Client: What are we starting from, and how does it sit on the target?

Consultant: The target is ribosome-binding factor A: MAKQAKHFSRSDRVAQQLQRDTAELIRAELDHPKASLITITDVEVTRDYSHAKIFYTFLGTPEDAKSIAEKLEAAKGFIRSQLARGISLFKMPELHFEYDHSVERGMALDSLIQQAVSTSAPLDDDEAAAGDHDADAEPKQEG

The starting design is an 88-residue minibinder: NLIKKLKKYLKKYKKLYREDRKAFLKAKKRLIKRALTTDDPELKKFYLKFIKKLKREFRRYMRRYRRAYKFIRKKLKEEEKKEKEKNQ

Predicted complex (target, then binder):
């Protein structure tokens, strides 16, 4: 399902296109029997478009995950050249594949909060109980 | 089997999202309270800036979670269809 947001920078549009194209290319072309279990969760592109970090998850064993990582690394040049054919950029970024732990382990909020605490006065502790609704079984679009 | 495994992933990812959303809202609420109650204008600026950073990081997480969840749900539907065709 395509997502619509108010407006995207050019780098955001490039990242979204890279996410879609990389996912399809891996599904179609990666030489691994379990390539169909790879999900591209995010792409971050540097402002000058010199580098793209491609985040992925994998639905398999740790041994298979290691071989997936090795195959992705070995195929970086091929993937980059195929992506370049479908994208209108002056310069194609170098690709960096990184396993996305955030989906499997959750967001690392503790480190962000510790960062805030270490630079400021201690947080109040009277907000510990939050009575939130589980309004949705699926994530909602930002809005 | 793969269908059971995919259902387990959907349940796990949904639980983690609910927990992270609760933690995000709690953290944001505490930081807003500190920003509104501090006498130090530089510390107030810091809290407001950090709230923006926290919101940005949660939006990135939501995007990643949505893509993973959507993928697993799609894969589950495909595998259930294959199972029905195999049993016909």
């Amino acid at each position: 399902m395509a997502k619509q947001a108010k407006h995207f920078s050019r780098s955001d549009r490039v990242a979204q296109q890279l996410q879609r194209d990389t996912a399809e290319l891996i599904r179609a072309e990666l030489d691994h029997p379990k390539a169909s279990l790879i999900t591209i969760t995010d792409v971050e592109v540097t402002r000058d478009y010199s580098h793209a970090k491609i985040f992925y998850t994998f639905l398999g064993t740790p041994e298979d995950a290691k071989s997936i990582a090795e195959k992705l690394e070995a195929a970086k040049g091929f993937i980059r050249s195929q992506l370049a054919r479908g994208i209108s950029l002056f310069k194609m970024p170098e690709l960096h594949f990184e396993y996305d732990h955030s989906v499997e382990r959750g967001m690392a909020l503790d480190s962000l909060i510790q960062q805030a605490v270490s630079t400021s006065a201690p947080l109040d502790d009277d907000e510990a109980a939050a009575g939130d609704h589980d309004a949705d079984a699926e994530p909602k679009q930002e809005g | 089997n793969l269908i059971k495994k995919l259902k387990k992933y959907l349940k796990k990812y949904k639980k983690l999202y609910r927990e992270d959303r609760k933690a995000f809202l709690k953290a944001k609420k505490r930081l807003i309270k500190r920003a509104l109650t501090t006498d130090d204008p530089e510390l107030k600026k810091f809290y407001l800036k950090f709230i923006k950073k926290l919101k940005r990081e949660f939006r990135r997480y939501m995007r990643r979670y949505r893509r993973a969840y959507k993928f697993i749900r799609k894969k589950l539907k495909e595998e259930e269809k294959k199972e029905k065709e195999k049993n016909q």

All structures and binding effects here are computed, not measured. The binder lays two helices against the target. The first runs past the target's Val103 to Ile113 and on toward Leu123. The second follows much of that stretch too, then crosses the target's strands around Thr39 and Asp42.

Client: What does the first step, glutamine in place of the binder's Arg64, do?

Consultant: It is predicted to bind far worse. In helix 2, the arginine packs against the target's Thr41 and Phe55 and forms salt bridges with Asp42, Glu44 and Asp100. The glutamine variant finds no reliable placement, probably because a shorter, neutral side chain cannot balance that acidic cluster.

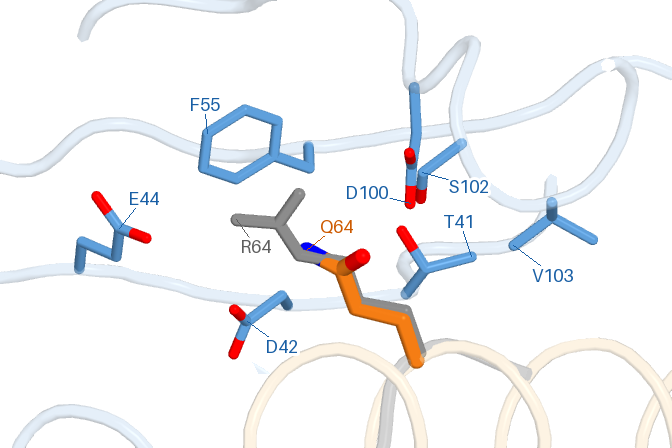
Glutamine in place of Arg64, overlaid on the earlier pose near Asp42, Glu44 and Asp100, with the old side chain gray, the new one orange and target residues blue. Only one of the repeated predictions is pictured each time, with dashes for its possible hydrogen bonds; some don't hold up in repeat predictions, and the text doesn't count them.

Client: And histidine in place of Phe71?

Consultant: That ranks better and becomes the baseline. The phenylalanine, late in helix 2, rests on the target's Leu37, Thr39 and Leu59. Histidine gives up Leu59 but adds a hydrogen bond to Thr39, so a polar ring seems to suit this strand. The binder also shifts, with its Lys75 bonding to the target's Ser36 while contacts with Gln115 and Ser120 are lost.

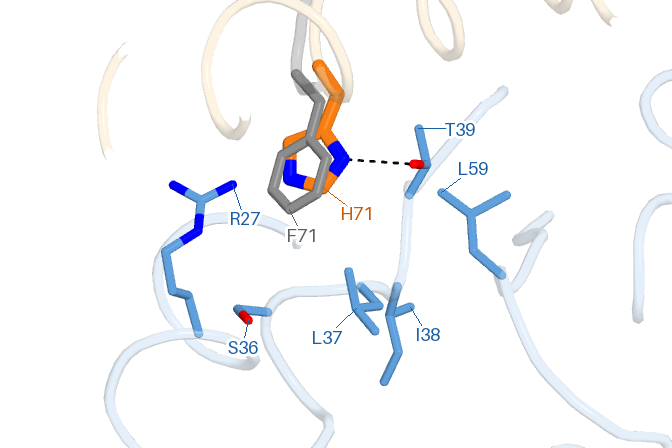
Histidine in place of Phe71, beside the target's Leu37, Thr39 and Leu59.

Client: What about glycine in place of Ala27?

Consultant: Predicted binding is greatly reduced, with no dependable docking arrangement. The alanine's methyl group, in helix 1, lies against the target's Ile113. Glycine removes it and tends to loosen helices, and either effect could be responsible.

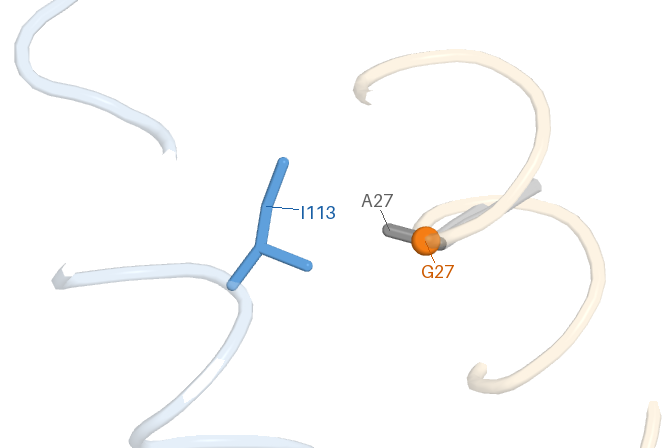
Glycine in place of Ala27, overlaid on the earlier pose beside the target's Ile113.

Client: Suppose we put lysine in place of Asp20 and leucine in place of Ala68?

Consultant: The pair is expected to enhance affinity greatly, and both join the baseline. In helix 1, Asp20 touches the target's Gly106 and Met107 but sits near the like-charged Asp110. Lysine forms a salt bridge with that aspartate and leans on Leu109. In helix 2, leucine keeps the alanine's contact with the target's Val103 and also reaches Thr39. The pose moves, pairing the binder's Lys12 with the target's Glu104. Charge matching and fuller packing both plausibly help, but their shares cannot be separated.

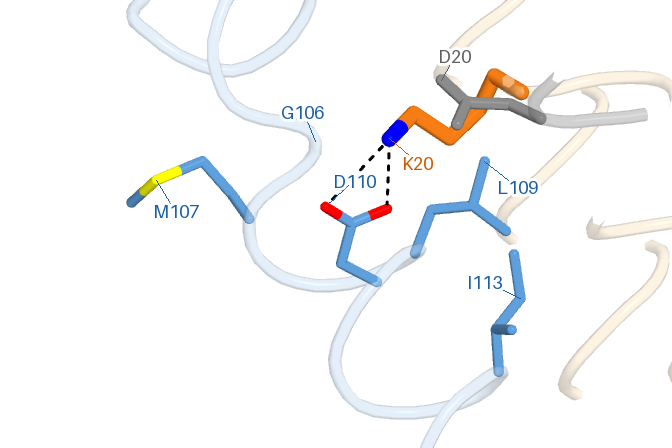
Lysine in place of Asp20, near the target's Met107, Leu109 and Asp110.

Client: How does tyrosine in place of Phe46 fare?

Consultant: Predicted binding is essentially unchanged, so phenylalanine stays. This helix 2 ring trades packing on the target's Thr119 for a hydrogen bond to Gln115 as the pose shifts, apparently an even exchange.

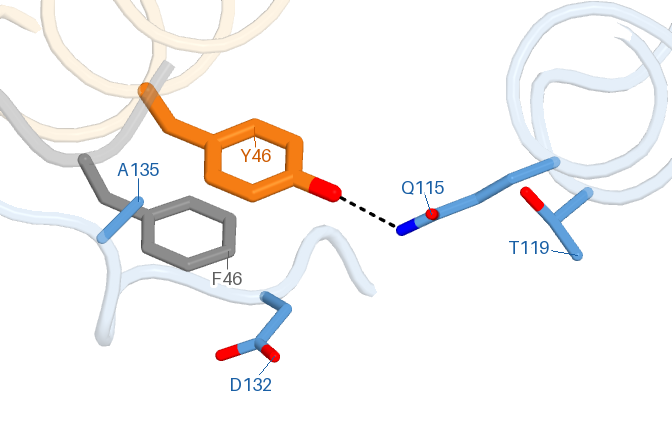
Tyrosine in place of Phe46, near the target's Gln115 and Thr119.

Client: Alanine in place of Leu2, with leucine in place of His71?

Consultant: That ranks far worse. Leu2, at the start of helix 1, only grazes the target's Leu37, and alanine loses that. His71, in the baseline, hydrogen-bonds to the target's Thr39 and the backbone of Ser36 and Ile38, whereas leucine can only pack on Thr39. Those missing bonds are the likelier cause, though neither mutation appears alone.

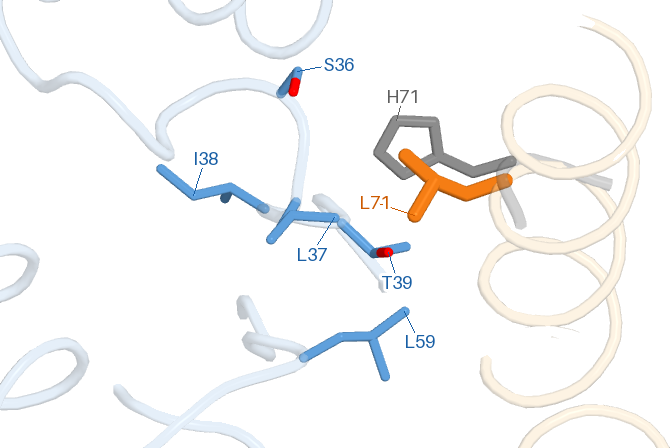
Leucine in place of His71, beside the target's Ser36, Ile38 and Thr39.

Client: Does serine in place of Asp40 matter?

Consultant: It ranks about the same and is not kept. Neither side chain, in the binder's loop, makes lasting contact with the target.

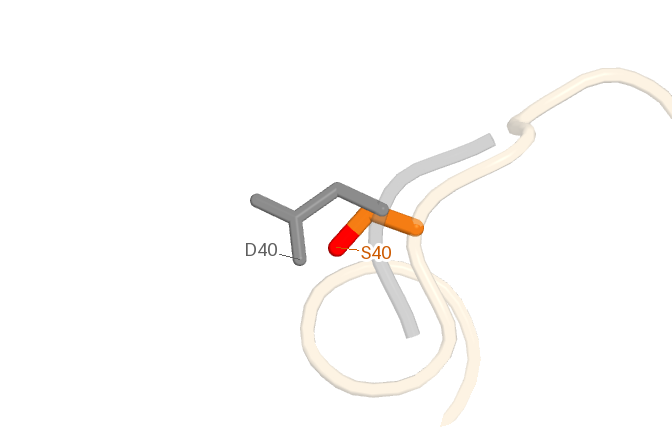
Serine in place of Asp40, with no target residue near enough to draw.

Client: What of methionine in place of Leu2 and leucine in place of Arg34?

Consultant: Expected affinity holds level, and the baseline stands. Methionine settles more fully on the target's Leu37, while leucine, later in helix 1, touches Ser120 as the arginine does. That contact seems not to need a charge.

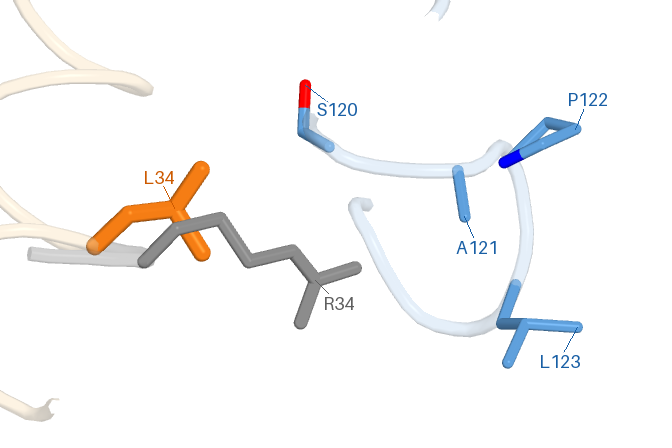
Leucine in place of Arg34, near the target's Ser120 and Pro122.

Client: And methionine in place of Lys5?

Consultant: No real change in binding is predicted, so lysine remains. It has no stable partner from its spot early in helix 1, while methionine reaches the target's Leu59. The binder's Arg64 meanwhile stops packing on the target's Asp100, which may offset the gain.

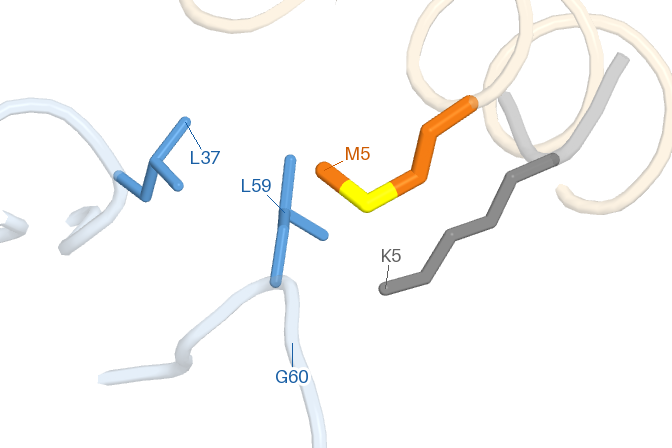
Methionine in place of Lys5, near the target's Leu37 and Leu59.

Client: How about leucine in place of Ala27 and asparagine in place of Tyr47?

Consultant: They are predicted to bind worse. Leucine extends from the target's Ile113 to Ala116, while asparagine, in helix 2, loses the tyrosine's faint contact with Thr119 and Ser120. The binder's Lys12 also loses its salt bridge to the target's Glu104. Extra bulk may push helix 1 out of position, but the tyrosine's removal could contribute.

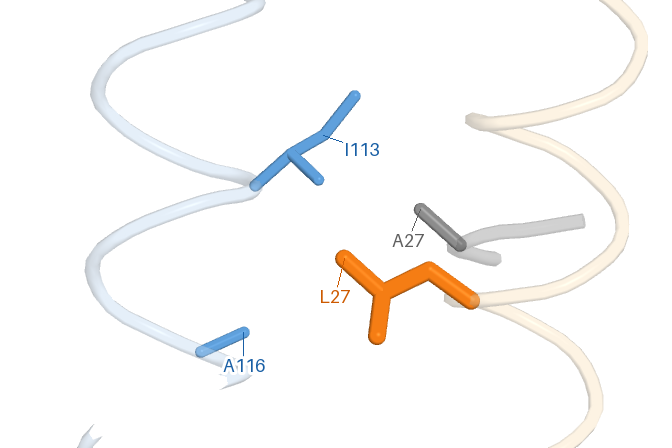
Leucine in place of Ala27, beside the target's Ile113 and Ala116.

Client: Phenylalanine in place of Leu25, plus leucine in place of Arg67?

Consultant: This is expected to reduce affinity. Leu25 in helix 1 only brushes the target's Asp134, and phenylalanine stays clear. In helix 2, leucine keeps Arg67's packing on the target's Gln19 and Thr41, but loses its salt bridge to Asp42 and its hydrogen bond to the Thr41 backbone. That polar loss probably matters more.

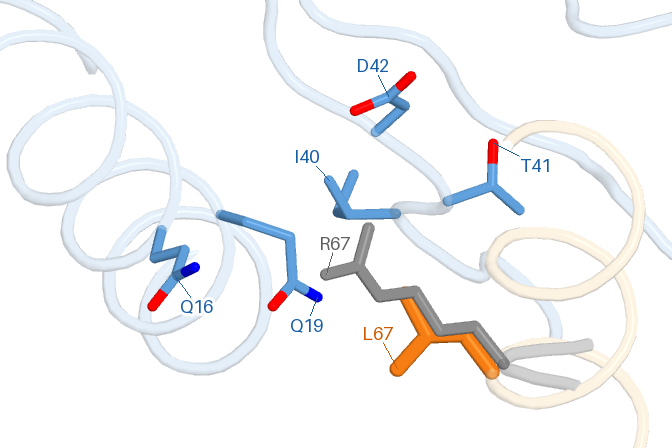
Leucine in place of Arg67, near the target's Gln19, Thr41 and Asp42.

Client: What happens with valine in place of Arg30?

Consultant: The design ranks much as before, and arginine is retained. Both side chains, in helix 1, merely skim the target around Val117, so little seems to be at stake.

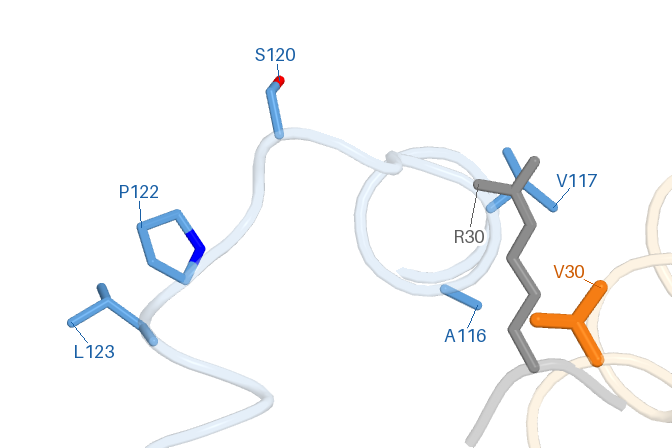
Valine in place of Arg30, near the target's Ala116, Val117 and Ser120.

Client: And tyrosine in place of Leu16, with glutamine in place of Phe58?

Consultant: Predicted binding is reduced. Tyrosine, in helix 1, presses on the target's Glu104, which the leucine hardly reaches, while the binder shifts and its Lys12 stops packing there. In helix 2, glutamine largely gives up the phenylalanine's hold on the target's Leu109. Crowding or lost hydrophobic contact could each explain it.

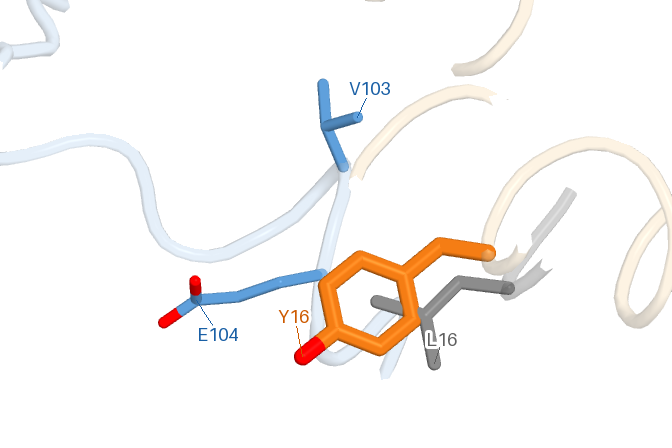
Tyrosine in place of Leu16, beside the target's Val103 and Glu104.

Client: What about leucine in place of Phe50 together with glutamine in place of Arg64?

Consultant: The combination ranks far worse. Phe50, in helix 2, covers the target's Leu112, Gln115 and Ala116, but leucine reaches only Gln115. Glutamine keeps the arginine's hydrogen bond to the target's Ser102 yet loses its salt bridges, and a new one from the binder's Arg60 to the target's Asp42 does not rescue it. Since glutamine alone is so costly in the starting design, the leucine's share is unclear.

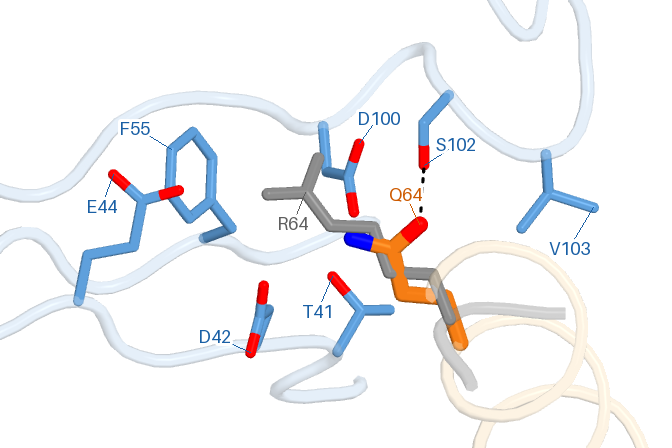
Glutamine in place of Arg64, near the target's Asp42, Glu44, Asp100 and Ser102.

Client: Arginine in place of Lys29 and alanine in place of Glu57?

Consultant: Affinity is expected to stay similar, and neither is adopted. Arginine, in helix 1, drops a marginal contact with the target's Gly131. Alanine, in helix 2, keeps the target's Leu109 but lets go of Leu112. The binder's Leu54 gains contact with the target's Ile113, perhaps compensating.

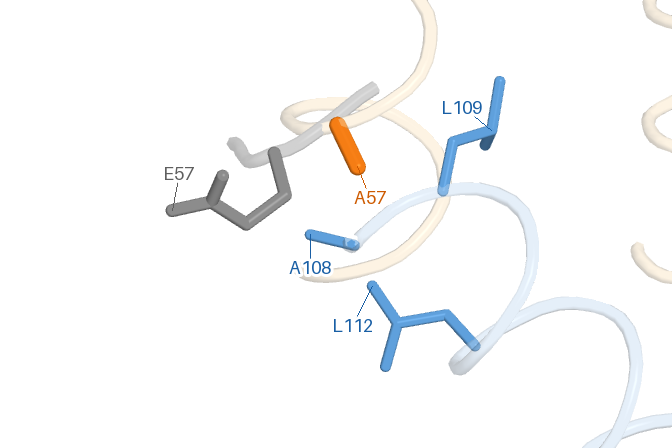
Alanine in place of Glu57, beside the target's Leu109 and Leu112.

Client: What does glutamine in place of Leu6 do?

Consultant: It is predicted to bind far worse. The leucine, in helix 1, lightly touches the target's Leu37 and Leu59; glutamine only brushes Leu37, and the binder's Lys75 stops packing on the target's Ser36 and Leu37. Such small changes hardly explain the drop. The leucine may help hold the binder's helices together.

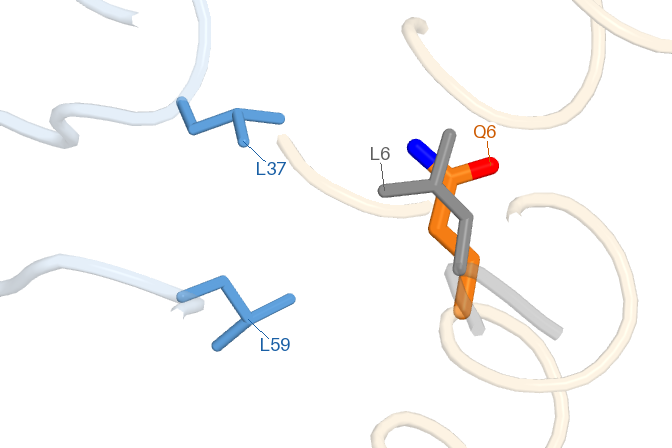
Glutamine in place of Leu6, near the target's Leu37 and Leu59.

Client: And valine in place of Lys5, with lysine in place of Arg64?

Consultant: That ranks worse. Position 5 stays off the target either way. Lysine at 64 keeps the salt bridge to the target's Asp100 but loses those to Asp42 and Glu44, along with the Phe55 contact. Arginine's broad guanidinium group probably spans the cluster better, though valine, a poor helix former, may add to the cost.

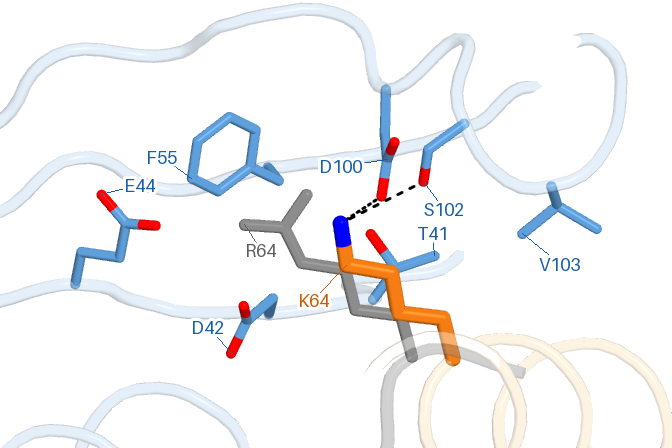
Lysine in place of Arg64, near the target's Asp42, Glu44, Phe55 and Asp100.

Client: How about arginine in place of Lys12 and tyrosine in place of Arg21?

Consultant: Predicted binding is about the same, so the baseline holds. Both sit in helix 1. Arginine preserves the salt bridge to the target's Glu104 without the lysine's packing, and tyrosine loses only a glancing contact with Ala137. Either positive residue seems adequate at position 12.

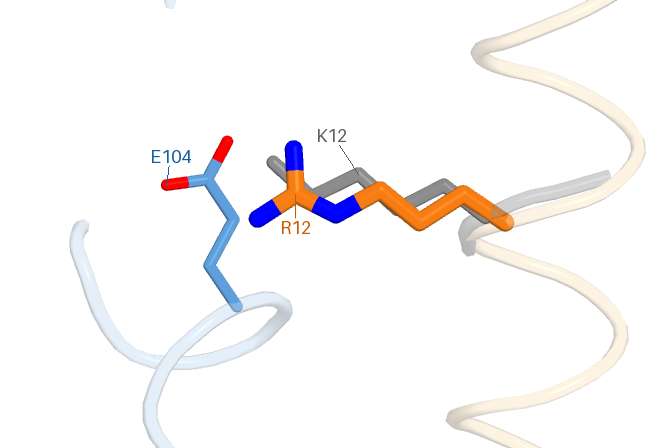
Arginine in place of Lys12, beside the target's Glu104.

Client: Which design comes out best overall?

Consultant: The one from step four, carrying histidine in place of Phe71, lysine in place of Asp20 and leucine in place of Ala68. It ranks far better than the start, and its interface is predicted with confidence: NLIKKLKKYLKKYKKLYREKRKAFLKAKKRLIKRALTTDDPELKKFYLKFIKKLKREFRRYMRRYRRLYKHIRKKLKEEEKKEKEKNQ

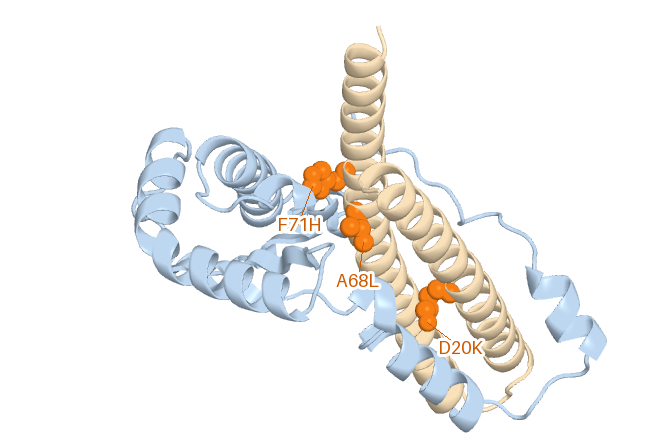
The final complex, with the target pale blue, the binder pale orange and side chains that differ from the start as orange spheres.

Client: So what does this target want from a binder?

Consultant: The predictions favor positive side chains facing its acidic residues. The clearest case is arginine at binder position 64, against the target's Asp42, Glu44 and Asp100. Arg67 near Asp42, Lys20 opposite Asp110, and lysine or arginine at 12 opposite Glu104 fit the same pattern. At binder position 71 they favor histidine, which can hydrogen-bond around the target's Ser36 to Thr39.

They also favor hydrophobic packing of suitable size: the binder's Ala27 against the target's Ile113, Leu68 against Thr39 and Val103, and Phe50 and Phe58 along the helix bearing Leu109 and Leu112. For positions 20, 50, 58, 67 and 68, the evidence comes only from paired mutations.

They argue against glutamine at binder positions 64 and 6, glycine and possibly bulk at 27, a purely hydrophobic side chain at 71, and probably an acid at 20. Positions 30, 40 and 46 tolerate the changes tried, and an added peripheral contact, as at position 5, need not improve predicted binding.